The target is the F subunit of a vacuolar H+-transporting two-sector ATPase from Actinomycetes.

Target sequence: MGRVAVIGERDLVTGWSLAGALVCPAEDPEQVRRAWRDLGPEVTVVILTAAADRSLGSGRVGRPLTVVIPE

Starting antibody Fv, numbered sequentially along each chain: VH: QVQLVQSGAEVKKPGSSVKVSCKASGYTFTYSMISWVRQAPGQGLEYLGIIAPLVDNTNYNEKFKGRVTITADKSTSTAYMELSSLRSEDTAVYYCARTIVGTRGGGIAMDVWGQGTMVTVSS VL: DVVMTQSPLSLPVTLGQPASISCRSSQSLVDGNGINLLYWFQQRPGQSPRRLIYKASNRDSGVPDRFSGSGSGTDFTLKISRVEAEDVGVYYCMQAIQSPITFGQGTKLEIK

The two are predicted to dock like this:
């Protein structure tokens, strides 16, 4: 199975590490885009905060799968 | 009101398995995690592991690795903990507890607990 | 693993007097935002644990104001300003900075 990563504001995402997710704190759109680009190929699912989702926009194609959590 | 309701007490023989359920209500199940903690008679609290139901991700206390399996059914808002190869020292009350994620200020751990499930392992 | 050490383990207190429980961690519990991921629980006889304090110093809803938490980093304290009969039970500290989540050994509070 692939890994789960979480991208978003540190205070919203830190707790996901308790369940074994790769936590990628990102406080602004450029940090979000960098975290996205830097994801390894082992990451198959990405959890996004609402702000992180807005920063990435609709240009994502197919992989990895994303799930957005509301604020 | 937020509530975690666990399955009833079990009496088991050594070498068997037990599966305890934890049904959540009063909140959106997939926006939190469920952790499992046990307490042997007269003893302190011991963490078993945690599941994030949104993505089915788990993390286990290494002490129990290989014997504990935690799962979740999103359609019924229910988490499960299965402990295999039971021994007499596994006799304990088993609790589930909610850990909220995605709130400002970091994770808010174990704010709501189930009522506990007594598991007795005896010959 | 983060080791959580409580003292005292047994705490007899005269009704109406203050009580103080210490909890030390083997490493800092401060997260990347400066928040102490330290929690206090009360377990009354025969009951499930109940959270009293979250993030070191925040009292949960419905917890009497005679309970307070303080401390930072590795050194934390739970105080009860005036012990009441209903406060009898075992008190645990817990860290959630990293997996596995770990608890202190518990402090048994009794009325003497």
């Amino acid at each position: 199975m692939g890994r789960v990563a979480v991208i978003g504001e540190r205070d919203l995402v830190t707790g996901w590490s308790l369940a074994g997710a790769l936590v990628c704190p990102a406080e602004d759109p450029e940090q979000v885009r960098r975290a996205w680009r830097d994801l390894g190929p082992e990451v198959t699912v990405v959890i996004l905060t609402a702000a992180a989702d807005r920063s990435l926009g609709s240009g994502r194609v197919g992989r990895p799968l994303t799930v957005v959590i509301p604020e | 009101q937020v509530q975690l309701v666990q399955s009833g007490a079990e009496v088991k023989k050594p070498g068997s398995s037990v599966k305890v359920s934890c049904k959540a209500s009063g909140y959106t199940f997939t926006y939190s995690m469920i952790s499992w903690v046990r307490q042997a008679p007269g003893q302190g609290l011991e963490y078993l592991g945690i599941i994030a139901p949104l993505v089915d991700n788990t993390n286990y206390n290494e002490k129990f690795k290989g014997r504990v399996t935690i799962t979740a059914d999103k359609s019924t808002s229910t988490a499960y903990m299965e402990l295999s190869s039971l021994r007499s020292e596994d006799t304990a009350v088993y609790y589930c507890a909610r850990t909220i994620v995605g709130t400002r200020g970091g994770g808010i751990a174990m704010d709501v607990w189930g009522q506990g499930t007594m598991v007795t392992v005896s010959s | 693993d983060v080791v959580m050490t409580q003292s005292p383990l047994s705490l007899p207190v005269t009704l109406g007097q203050p009580a103080s429980i210490s909890c030390r961690s083997s490493q800092s519990l401060v997260d990347g935002n400066g928040i102490n991921l330290l929690y206090w629980f009360q377990q009354r006889p025969g009951q499930s644990p109940r959270r009293l304090i979250y993030k070191a110093s925040n009292r949960d809803s419905g917890v009497p104001d005679r309970f307070s938490g303080s401390g930072s980093g590795t050194d934390f304290t739970l105080k009860i300003s005036r012990v009441e009969a209903e406060d009898v039970g075992v008190y645990y500290c817990m860290q959630a900075i990293q997996s596995p989540i770990t608890f202190g050994q518990g402090t048994k509070l009794e009325i003497k």

Every structure and binding effect described here is computed rather than measured.

## Design 1

Problem: What follows from heavy-chain R104→S / light-chain G32→S, in CDR-H3 and CDR-L1?

Solution: The pair is predicted to impair binding, so the start remains the incumbent. Light-chain S32 gains a hydrogen bond to target R10, but the heavy chain loses the salt bridge from R104 to target D11, along with some packing on target G15 and A19. The lost charge pair is a plausible cause, though both mutations arrive together.

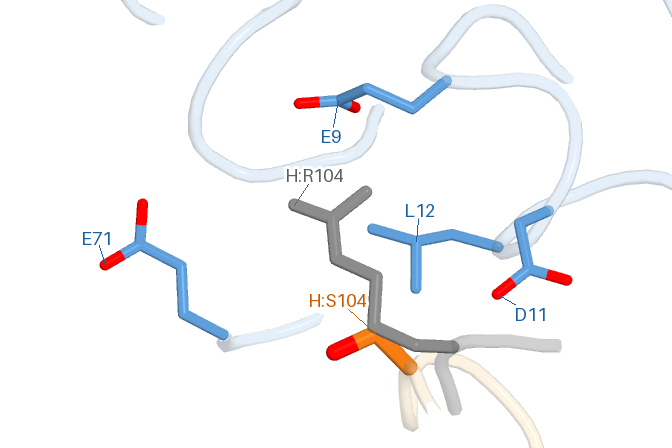
Heavy-chain R104→S near target D11 and L12, with the old side chain gray, the new one orange and target residues blue. Dashes in these pictures mark polar contacts in a single prediction; the text goes by what most predictions agree on, which may be fewer bonds.

## Design 2

Problem: How do the larger side chains of light-chain G32→W / A96→I, in CDR-L1 and CDR-L3, fare?

Solution: Predicted binding hardly changes, and the incumbent stays. Where the small residues only graze the target, tryptophan lies against target R10 and T14, and isoleucine against target L18. More contact does not automatically bring a benefit.

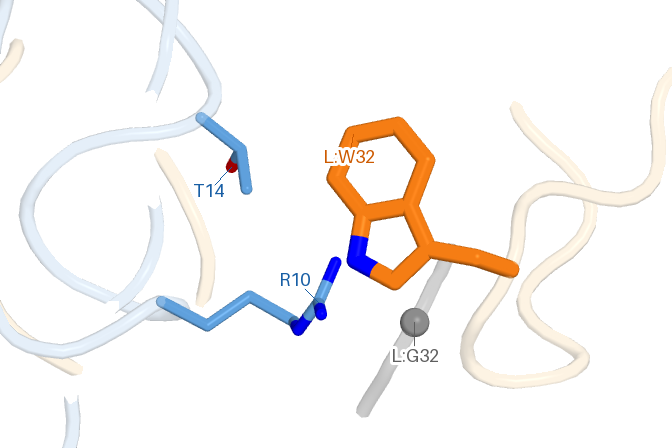
Light-chain G32→W beside target R10 and T14.

## Design 3

Problem: What does heavy-chain V55→S do in CDR-H2?

Solution: It is expected to hurt binding. Valine rests on V4 and I47 in the target's strands, whereas serine scarcely reaches them. A small polar side chain is probably a poor cover for this hydrophobic patch.

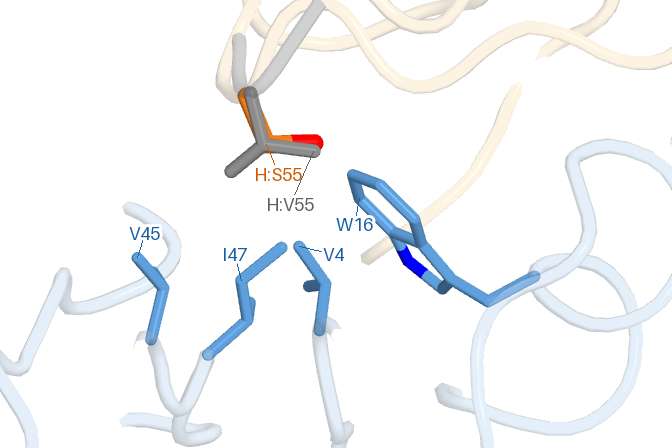
Heavy-chain V55→S with target V4, W16, V45 and I47.

## Design 4

Problem: Where does heavy-chain N59→H / light-chain A96→L, in CDR-H2 and CDR-L3, leave the design?

Solution: It comes out behind in the prediction. Histidine keeps asparagine's contact with target A19 but loses its hydrogen bond to the backbone of target L18, while the new leucine packs against that same residue. The missing bond may be the cost, but neither mutation is tested alone.

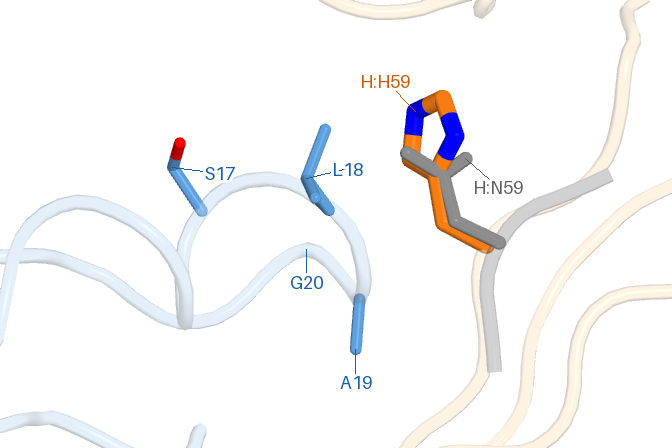
Heavy-chain N59→H alongside target L18 and A19.

## Design 5

Problem: What is the effect of heavy-chain V55→W / G106→N, in CDR-H2 and CDR-H3?

Solution: This design is less likely to bind, by the model. Tryptophan adds target V45 and V67 to valine's partners. However, two heavy-chain hydrogen bonds disappear: from G106 to the backbone of target D11, and from N57 to that of target A19. The bulky ring, the loss of glycine's flexibility, or both could be responsible.

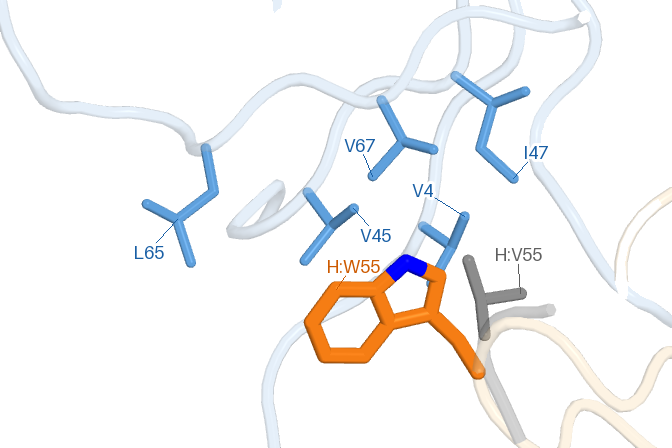
Heavy-chain V55→W among target V4, V45, I47 and V67.

## Design 6

Problem: What happens when heavy-chain R104→D reverses a charge in CDR-H3?

Solution: The variant is predicted to bind worse. The salt bridge to target D11 is gone, aspartate only brushes target L12, and heavy-chain V101 slips off target G15. Together with Design 1, this suggests that the loop, as it stands, relies on the salt bridge.

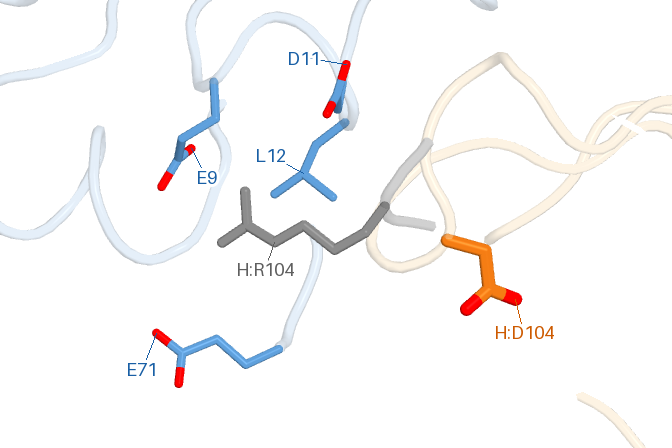
Heavy-chain R104→D near target E9, D11 and L12.

## Design 7

Problem: How does heavy-chain G107→Y, also in CDR-H3, compare with the incumbent?

Solution: It comes out ahead in the prediction and becomes the incumbent. Glycine has no lasting contact, whereas tyrosine lies across T14, G15 and L18 on a target helix. Target G15 has no side chain, which probably leaves room for the ring. Elsewhere in the heavy chain, G105 gains a backbone hydrogen bond to target D11 and L54 reaches target I47, while M33 leaves target A19.

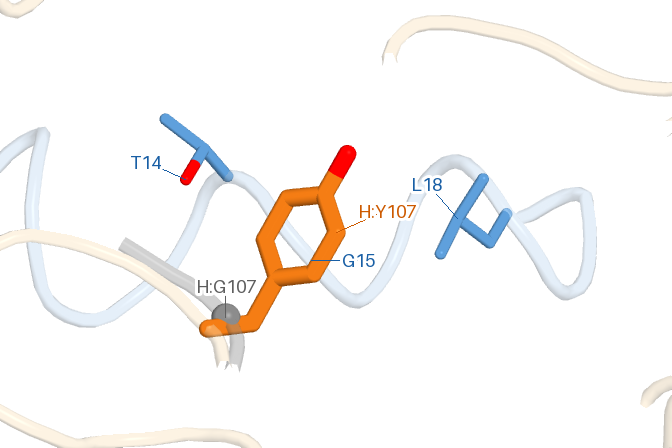
Heavy-chain G107→Y with target T14, G15 and L18.

## Design 8

Problem: Does light-chain G32→D, an added negative charge in CDR-L1, make a difference?

Solution: The prediction is about level, and the mutation is not kept. Aspartate turns a glancing contact with target R10 into a salt bridge. The cost of drawing both charges out of water may cancel their attraction.

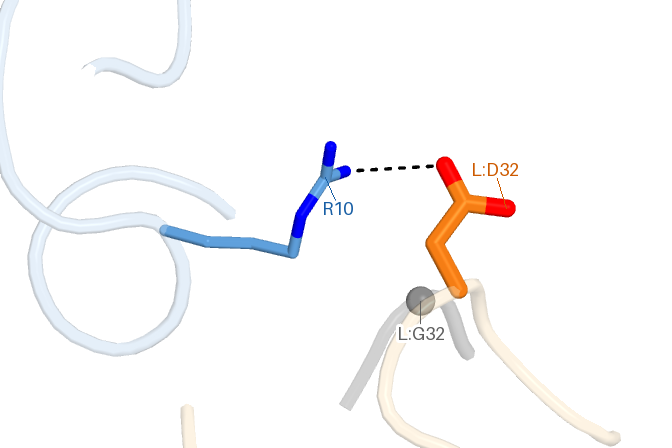
Light-chain G32→D next to target R10.

## Design 9

Problem: What comes of heavy-chain N57→L in CDR-H2?

Solution: It is predicted to improve binding and joins G107→Y in the incumbent. Asparagine touches target V4 and hydrogen-bonds to the backbone of target A19. Leucine gives up that bond but nestles against target V4, A19 and A21, and heavy-chain M33 shifts from target L18 to W16 and A19. On this nonpolar surface, hydrophobic packing seems to be worth more than the bond it replaces.

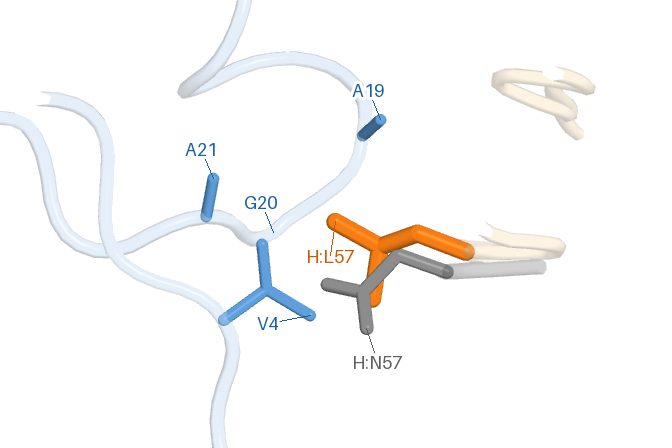
Heavy-chain N57→L with target V4, A19 and A21.

## Design 10

Problem: How does CDR-H3 respond to heavy-chain I108→N?

Solution: Expected binding is much the same, and the incumbent stands. Neither side chain holds a contact with the target, which may be why the change in polarity matters so little.

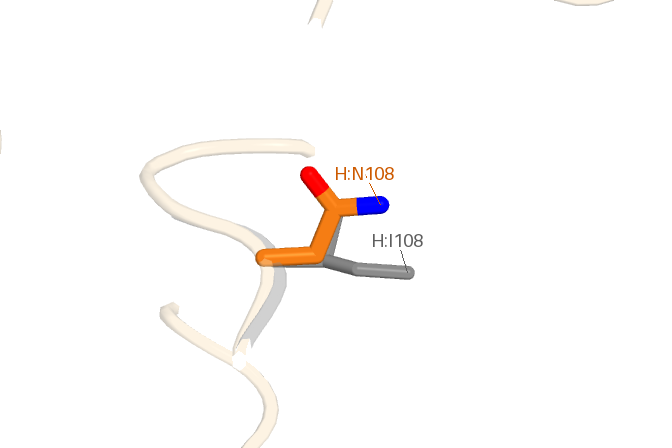
Heavy-chain I108→N, with no target residue near enough to draw.

## Design 11

Problem: What does heavy-chain T28→S / light-chain L37→Q do in CDR-H1 and CDR-L1?

Solution: The design is predicted to bind better, and both mutations enter the incumbent. Neither position steadily touches the target before or after, so their own contacts do not explain the result. Elsewhere, heavy-chain V55 reaches target V67, and light-chain N33 gains contact with target D11 and a hydrogen bond to target T14. An indirect adjustment is possible, but it cannot be assigned to either mutation.

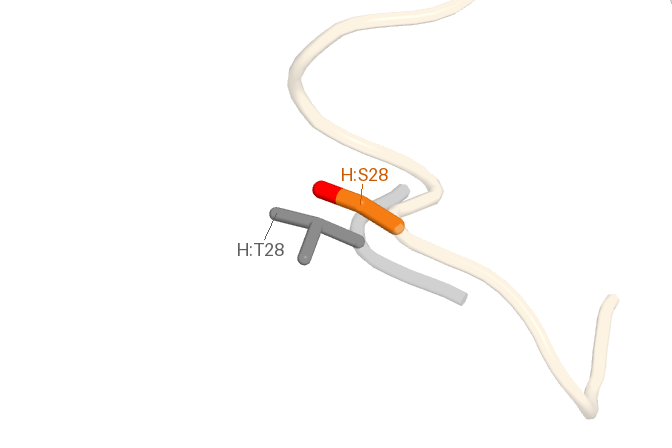
Heavy-chain T28→S, with no target residue within drawing range.

## Design 12

Problem: How does light-chain G32→D / I101→V, in CDR-L1 and CDR-L3, perform?

Solution: It roughly ties with the incumbent in the prediction and is set aside. Aspartate again forms a salt bridge with target R10 that glycine cannot make. Valine, like the incumbent's isoleucine, only skims target L18, so there seems little to lose there.

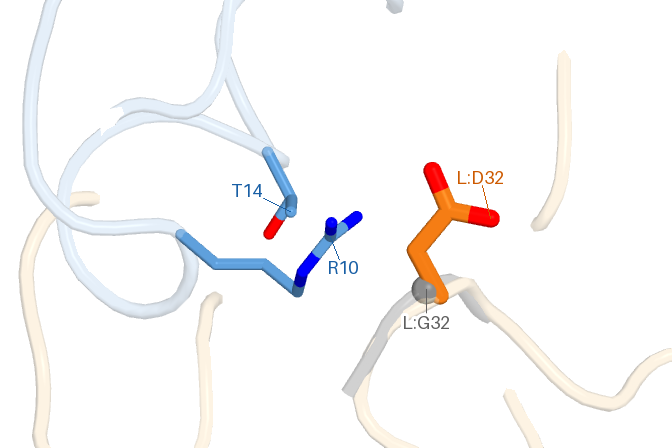
Light-chain G32→D near target R10 and T14.

## Design 13

Problem: What happens when heavy-chain Y31→F removes a hydroxyl from CDR-H1?

Solution: Modelled binding holds steady, and tyrosine stays. Either ring rests on I69 and P70 in a target loop, suggesting that the hydroxyl is dispensable. Heavy-chain V55 loses touch with target V67 at no evident cost.

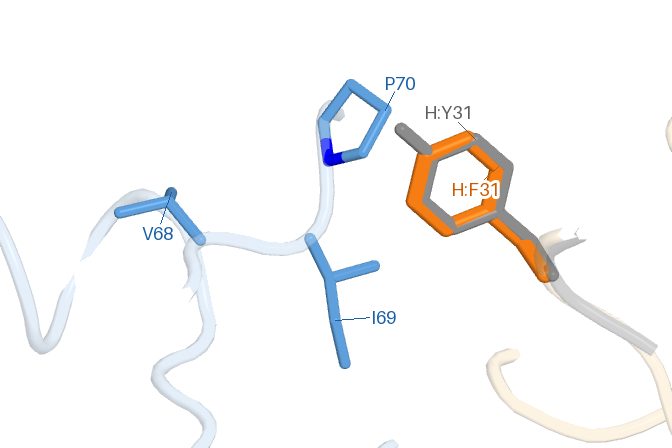
Heavy-chain Y31→F beside target I69 and P70.

## Design 14

Problem: What does heavy-chain R104→E do to the incumbent's CDR-H3?

Solution: It is expected neither to help nor to hurt, and is not kept. In this incumbent, arginine lies against target L12 and no longer forms the salt bridge with target D11, which may explain the contrast with Design 6. Glutamate just grazes D11, and light-chain N33 loses its contacts with target D11 and T14.

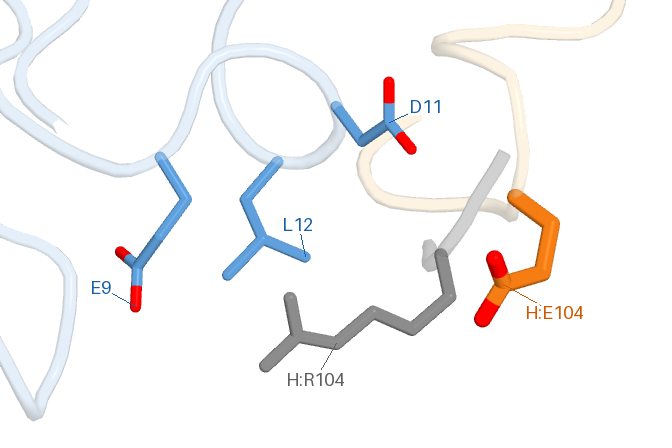
Heavy-chain R104→E with target E9, D11 and L12.

## Design 15

Problem: And what of heavy-chain R104→N, which leaves the same position uncharged?

Solution: The model finds it about as likely to bind, so arginine remains. Packing on target L12 gives way to a faint contact with target D11, to which light-chain N33 gains a hydrogen bond. The loop now appears to tolerate different charges here.

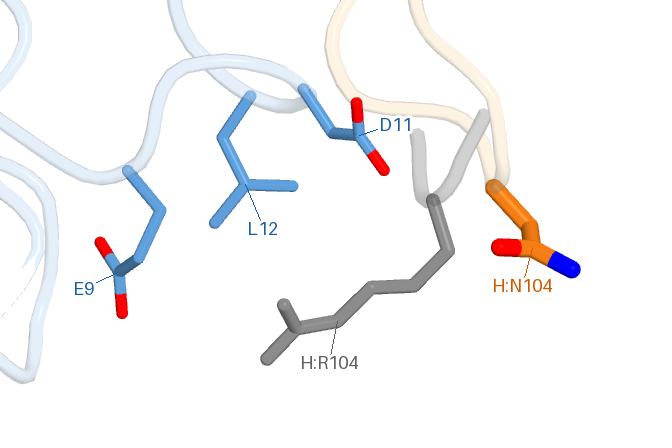
Heavy-chain R104→N near target E9, D11 and L12.

## Design 16

Problem: How does light-chain N33→M fare in CDR-L1?

Solution: Predicted binding is essentially unchanged, and the incumbent stays. Methionine keeps asparagine's packing against target R10 and D11 but loses the hydrogen bond to target T14. As in Design 14, that bond does not seem essential.

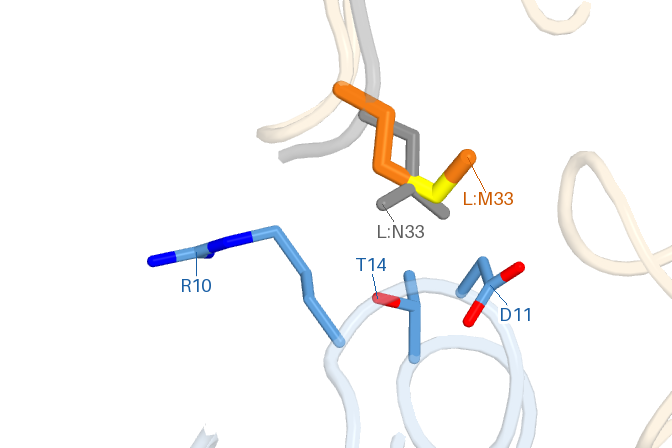
Light-chain N33→M with target R10, D11 and T14.

## What the target wants

The best overall is Design 11, which is predicted to bind far better than the start. It carries heavy-chain T28→S / N57→L / G107→Y and light-chain L37→Q.

Its sequence: VH: QVQLVQSGAEVKKPGSSVKVSCKASGYSFTYSMISWVRQAPGQGLEYLGIIAPLVDLTNYNEKFKGRVTITADKSTSTAYMELSSLRSEDTAVYYCARTIVGTRGGYIAMDVWGQGTMVTVSS VL: DVVMTQSPLSLPVTLGQPASISCRSSQSLVDGNGINQLYWFQQRPGQSPRRLIYKASNRDSGVPDRFSGSGSGTDFTLKISRVEAEDVGVYYCMQAIQSPITFGQGTKLEIK

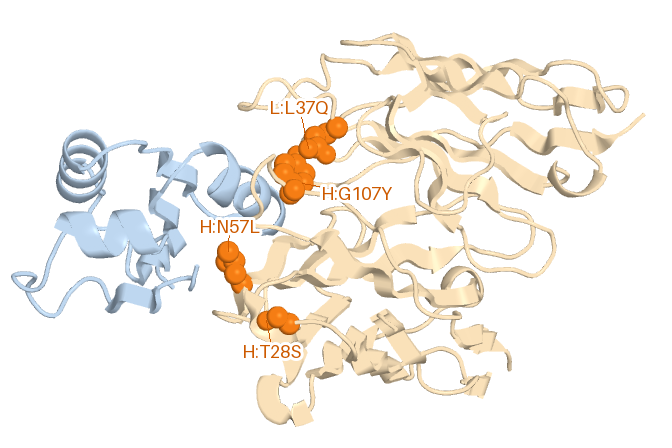
The whole final complex, with the target pale blue, the binder pale orange and side chains that differ from the start as orange spheres.

The predictions favor a largely hydrophobic interface carried by the heavy chain. Its aromatic Y107 covers the target helix at T14, G15 and L18, and its aliphatic L54, V55 and L57 cover the patch formed by target V4, W16, A19, A21, I47 and V67. At heavy-chain position 31, either tyrosine or phenylalanine suits target I69 and P70.

They also favor keeping heavy-chain N59, with its hydrogen bond to the backbone of target L18, and heavy-chain G106, although the evidence for each comes from paired mutations. Heavy-chain S28 and light-chain Q37 are likewise supported only as a pair.

The changes to avoid are serine at heavy-chain position 55 and replacing heavy-chain R104 while it forms a salt bridge with target D11. Extra bulk or charge aimed at target R10 from the light chain brings no predicted gain.